Side-chain substitutions in a nanobody against an Hpt domain

The target was an Hpt domain-containing protein from Enterobacteriaceae.

Target sequence: MSETSRAAFDEKRLAVLAQGNRSLMLTALRDAQRENRRDLEAARVAAREENYPSVKHHIHRLNGTAQLLGANELVNIAQRLEDRLPDAISTTELINVLDQIESSLNKLEQSIECFQS

Starting nanobody, numbered sequentially along the chain: QVQLVETGGGLVQAGGSLRLSCAASGRTTDTTVMAWFRQAPGTEREFVALILGESFKIYADSVKGRFVISRDNDKNMAYLQMNSLKSEDTAIYYCGALRPKPGTGGGPGSLEFYWGQGTQVTVSS

Backbone model:
Amino acid sequence: MSETSRAAFDEKRLAVLAQGNRSLMLTALRDAQRENRRDLEAARVAAREENYPSVKHHIHRLNGTAQLLGANELVNIAQRLEDRLPDAISTTELINVLDQIESSLNKLEQSIECFQS
Amino acid sequence: QVQLVETGGGLVQAGGSLRLSCAASGRTTDTTVMAWFRQAPGTEREFVALILGESFKIYADSVKGRFVISRDNDKNMAYLQMNSLKSEDTAIYYCGALRPKPGTGGGPGSLEFYWGQGTQVTVSS
């Protein structure tokens, strides 16, 4: 039953780090999500200001945090966006990808909520 | 391909301090996770701390408030400042880095931790 759960993060990697300590795993997940939300908001602000190098900076940070969690969907979206910044993306495409990142963060949040219950 | 070398271990009195260093060979970036684990005789390896970038840090509850992890990406170094040491902190301390497996092209499913050989920390009462 539990082994068929579709987690948006790599529970096995986190369990190795935490030696199976669920409280530490939850701390890592919650802290990473907090940082991801801050970086997404900063990226949205930078995008509205057409400060594409700053968008790249925040997406780079978000990509790293997503890699720690093994959040594969989020990593793929963030990496593709980062590769196109600052020069190879329109503002319209940028906003669309930031919305995809937010959707992926929402899925990750739901997976974290399931993990803690 | 990636090698990690820990230094700075030694014998210290309880209440004392030590600073561990970890030199990584090969290129790392600020998105490379670096971590410290420890293992005392007869126990399983225990997570101590990790760092991603300059400011995202996670500590085990047993060391929070006493240990500080940091890094210098220009020198490929990670550090663990250990304060208020207790006899329970006696262990071999290992540095780790989360890196792509060689030859996999580097996706999230291809990452694994690489470990150093460890450095002994002994806290006497």

All structures and binding effects described here were computed, not measured.

The first variant combined F56Y in CDR2 with P108R in CDR3, and it greatly underperformed the starting baseline in silico. F56 had rested against target D31, A32, E35 and L68, while P108 had touched target N72 and V75 and hydrogen-bonded through its backbone to R13. The variant could not be placed reliably on the target, so its new contacts were unknown.

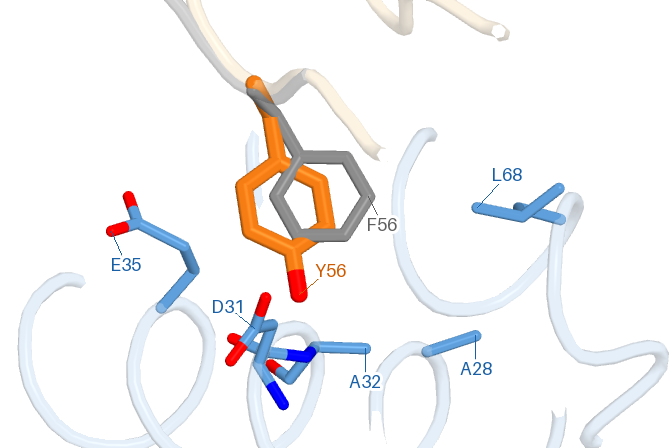
F56Y near target A32, E35 and L68, with the variant laid onto the earlier pose (old side chain gray, new orange, target residues blue). Each close-up shows one of several predicted models, with close polar atoms joined by dashes; the discussion ignores those that don't recur across predictions.

With Y59D in CDR2 and P108Y, computed binding fell sharply. Y59 had only grazed target L24, and no dependable complex emerged. Replacing P108 again removed a backbone-constraining ring, a possible cost that could not be separated from the new charge at 59.

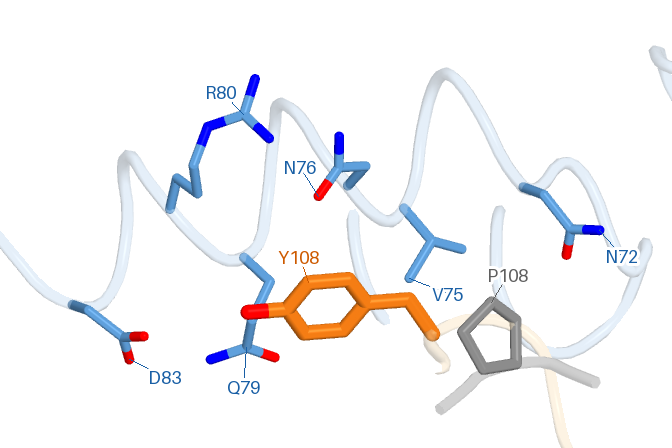
P108Y near target N72, V75 and Q79.

D30R in CDR1 and F113Y in CDR3 gave a large predicted loss. D30 had hydrogen-bonded to target H60, and F113 had leaned on target L17. Reversing the charge at 30 may have spoiled the histidine contact, but the binding geometry was too uncertain to tell.

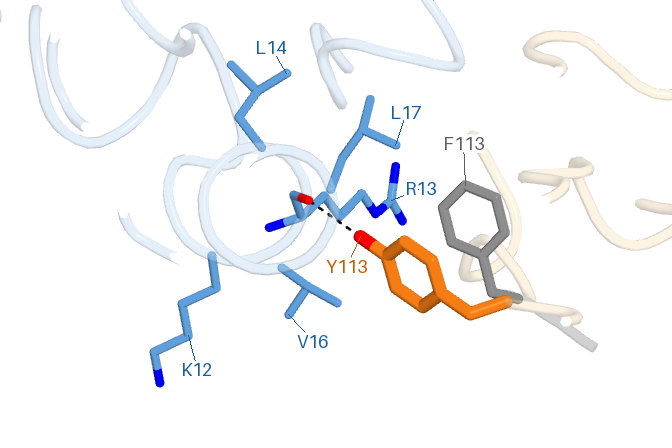
F113Y near target R13, V16 and L17.

A variant carrying S55T and I58V, both in CDR2, was predicted to bind far more weakly. S55 had lain at the edge of target R61, and I58 against target L24 and A28. Although no reliable structure resulted, the shorter valine might have left that nonpolar patch underfilled.

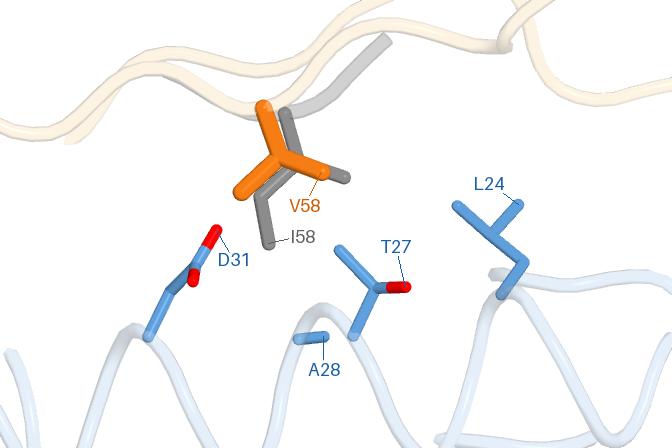
I58V near target L24, T27 and A28.

The CDR2 pair L50M and F56R underperformed heavily in silico. Both original side chains had contacted target L68. Arginine might seem suited to the target's nearby D31 and E35, but it gave up a flat hydrophobic ring, and the variant found no well-defined position.

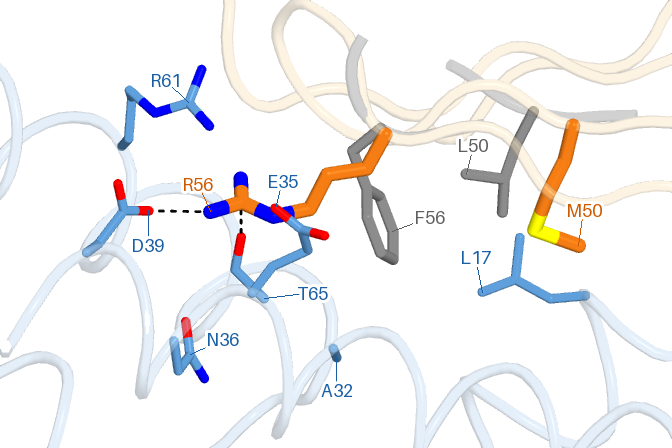
F56R and L50M with target L17, E35, D39 and R61.

Computed binding dropped steeply with L52P in CDR2 and G109P in CDR3. L52 had covered target G64 and T65, whereas G109 had only brushed target N72. Either proline could have distorted its loop, although the uncertain model could not show this.

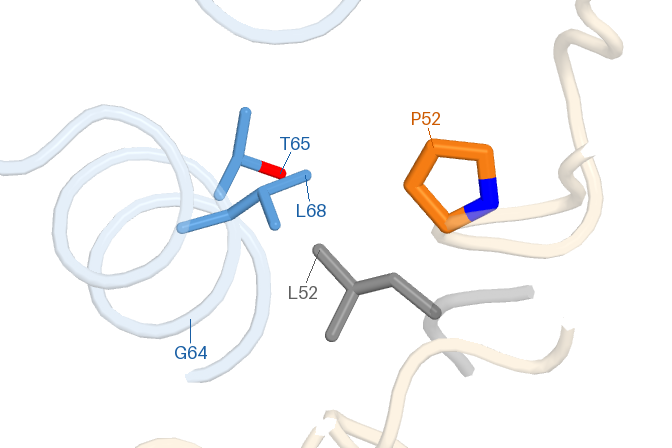
L52P near target G64, T65 and L68.

D30Y with I58M brought another large predicted loss. The pair removed the carboxylate that bonded to target H60 and the branched side chain against target L24 and A28. Without a trustworthy complex, neither substitution could be singled out.

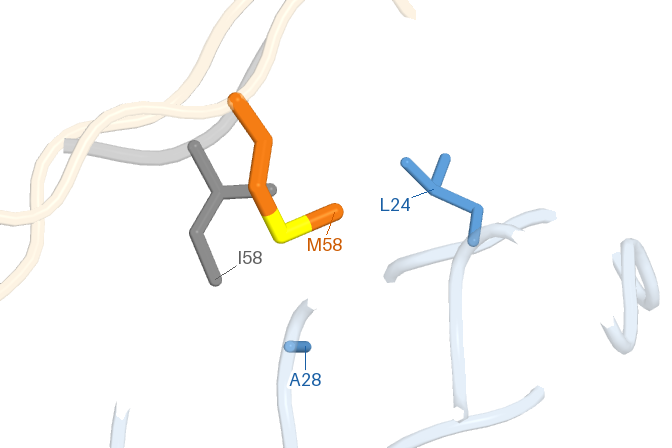
I58M near target L24 and A28.

The variant with D30E and F113Y was predicted to bind much more weakly, and its placement was unresolved. Glutamate kept the negative charge but extended it, perhaps beyond the best position for target H60. The accompanying change beside target L17 left that inference tentative.

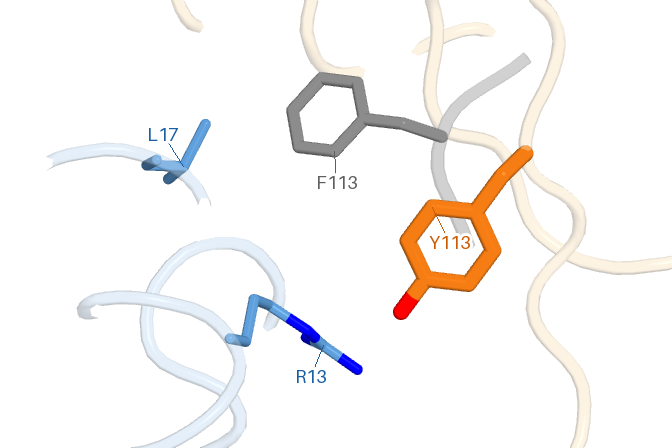
F113Y near target R13 and L17, with the variant laid onto the earlier pose.

L52I and S55Q in CDR2, together with L111F in CDR3, sent computed binding far down. The original residues had met target G64 and T65, R61, and R13, respectively. Altered branching or added bulk may have disturbed the fit, but no credible arrangement was available to inspect.

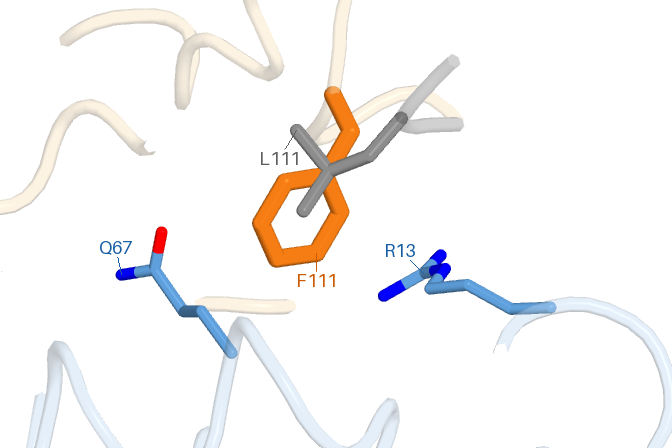
L111F with target R13 and Q67, the variant laid onto the earlier pose.

Three CDR3 substitutions, P100L, G109D and L111H, outperformed the baseline in silico. P100 had made no steady contact, but L100 reached target Q67 and L68. H111 still lay against target R13 and added a hydrogen bond that the leucine side chain could not form. D109 made no lasting contact. Elsewhere, binder S55 gained a hydrogen bond to target R61, while binder T31 and V33 lost their packing. The new nonpolar and polar contacts plausibly outweighed those losses, and this variant became the baseline.

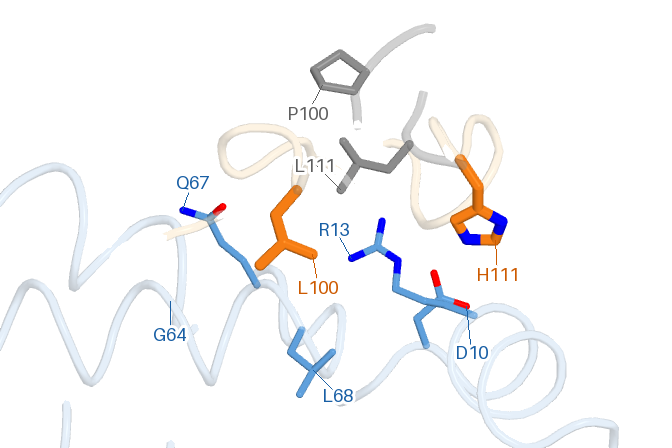
P100L and L111H near target R13, Q67 and L68, with the old binder laid onto the new pose.

On that baseline, K57I in CDR2 with P108S and H111L produced a large predicted loss. K57 and P108 had only skimmed target D31 and R13, respectively. Restoring leucine at 111 removed the group that hydrogen-bonded to R13, a possible contributor, though the variant could not be positioned with confidence.

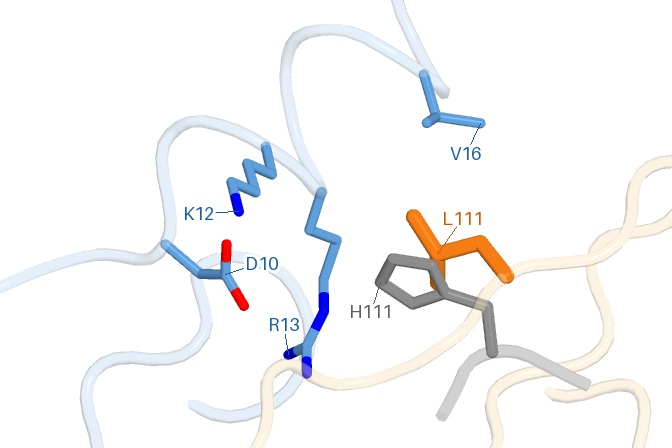
H111L near target D10, R13 and V16.

L52W and F56T, with G107A in CDR3, were predicted to weaken binding greatly. L52 and F56 had both touched target T65 and L68, while G107 was marginal to target N72. No clear binding mode emerged. Tryptophan may have crowded the site, and threonine probably could not cover the surface that phenylalanine had.

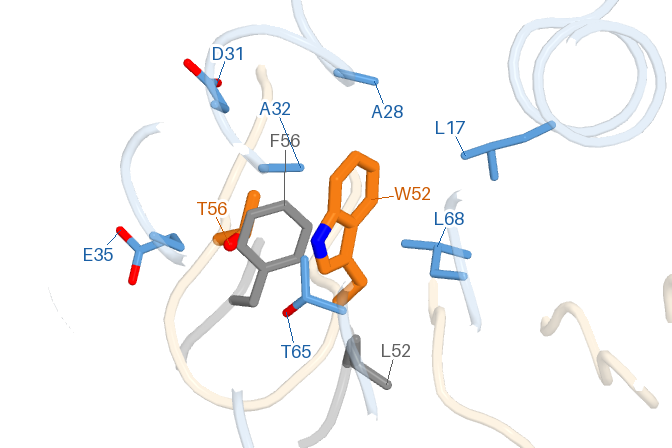
F56T and L52W near target A32, E35, T65 and L68.

The CDR3 variant K101Q, P102I and F113V fell far below the baseline in silico. Positions 101 and 102 only grazed target Q67, both before and after. V113, however, lost the contact F113 had made with target L17, suggesting that valine was too short to reach this hydrophobic side chain.

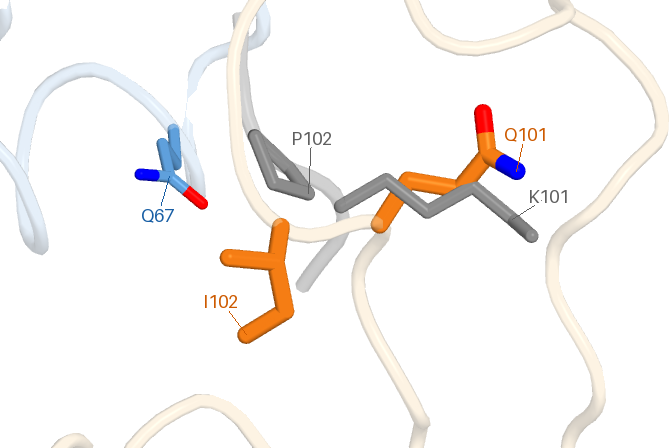
P102I and K101Q near target Q67.

G53R and S55D in CDR2 gave a large predicted gain. G53 had made no steady contact, whereas R53 formed a salt bridge with target D39, hydrogen-bonded to T65 and lay against R61. D55 replaced serine's hydrogen bond to target R61 with a salt bridge. Each new residue also approached a like charge, R53 near target R61 and D55 near target E35, but the complementary pairings apparently prevailed. Framework R45 also gained side-on packing and a hydrogen bond with target Q19. Both substitutions entered the baseline.

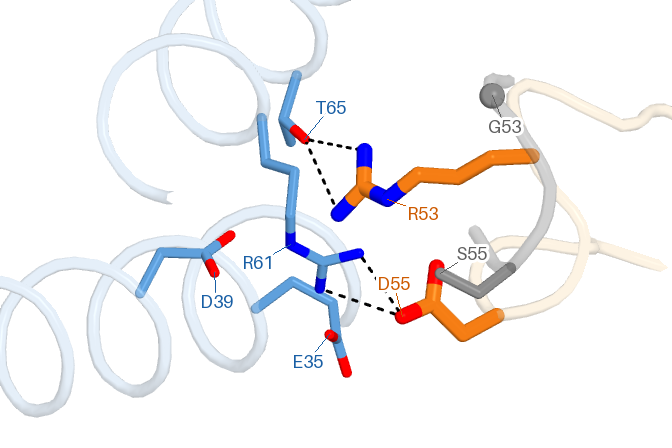
G53R and S55D with target E35, D39, R61 and T65.

Computed binding went down with G107P and H111L, and the baseline was kept. Position 107 lost a faint contact with target D10. L111 touched target V16 instead of packing and hydrogen-bonding with R13, and binder R45 lost its contacts with target Q19. This was consistent with a preference for histidine at 111, although the proline may have contributed.

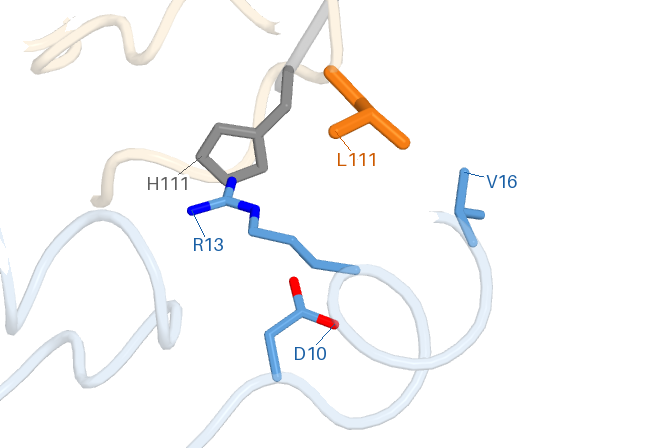
H111L near target D10, R13 and V16.

The CDR3 pair E112R and F113Y was predicted to bind more tightly and became the baseline. E112 had made no steady contact, and R112 merely brushed target V16. F113 had lain against target R13, V16 and L17; Y113 kept L17, reached Q19 and hydrogen-bonded to the L17 backbone. Binder V33 and L50 also met target L17, although the R45 contacts with Q19 and the R53 hydrogen bond to T65 disappeared. F113Y had earlier appeared in two large predicted losses, both with D30 replaced, so any benefit from it probably depended on the surrounding sequence.

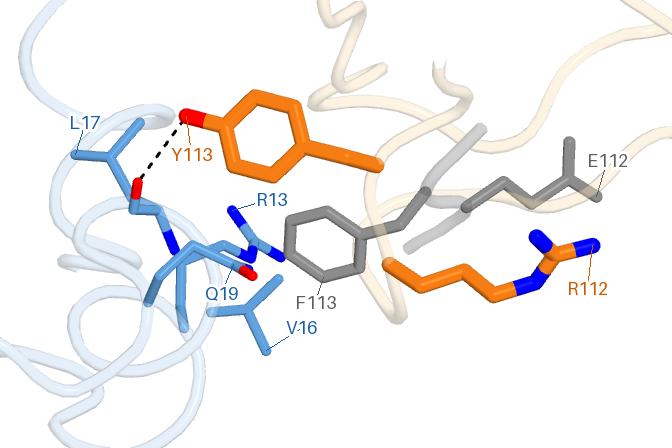
F113Y and E112R near target R13, V16, L17 and Q19.

This variant was the best overall and was predicted to bind far more tightly than the start. It carried G53R, S55D, P100L, G109D, L111H, E112R and F113Y.

Final sequence: QVQLVETGGGLVQAGGSLRLSCAASGRTTDTTVMAWFRQAPGTEREFVALILREDFKIYADSVKGRFVISRDNDKNMAYLQMNSLKSEDTAIYYCGALRLKPGTGGGPDSHRYYWGQGTQVTVSS

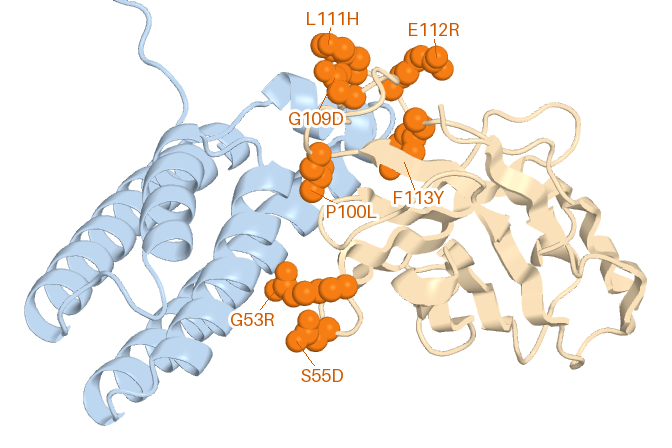
The final complex, with the target pale blue, the binder pale orange and side chains that differ from the start as orange spheres.

For this target, the predictions favored hydrophobic coverage supported by matched polar groups. Binder F56 spread its ring across the helical surface at target D31, A32, E35, T65 and L68. Binder F47 and I58 covered target L24, L52 met T65, and L100 reached Q67 and L68. Binder V33, L50, L98 and Y113 gathered around target L17, with tyrosine supplying both a ring and a hydrogen bond. The favored polar residues were arginine at 53 for target D39, aspartate at 55 for R61, and aspartate at 30 for H60. Histidine was favored at 111, although its bond to target R13 was not among the final model's contacts.

The predictions argued against replacing D30, L52, F56, I58 or P108, shrinking residue 113, or returning 111 to leucine. Because every variant combined substitutions, these preferences were inferred from groups of changes and were not established for any single residue.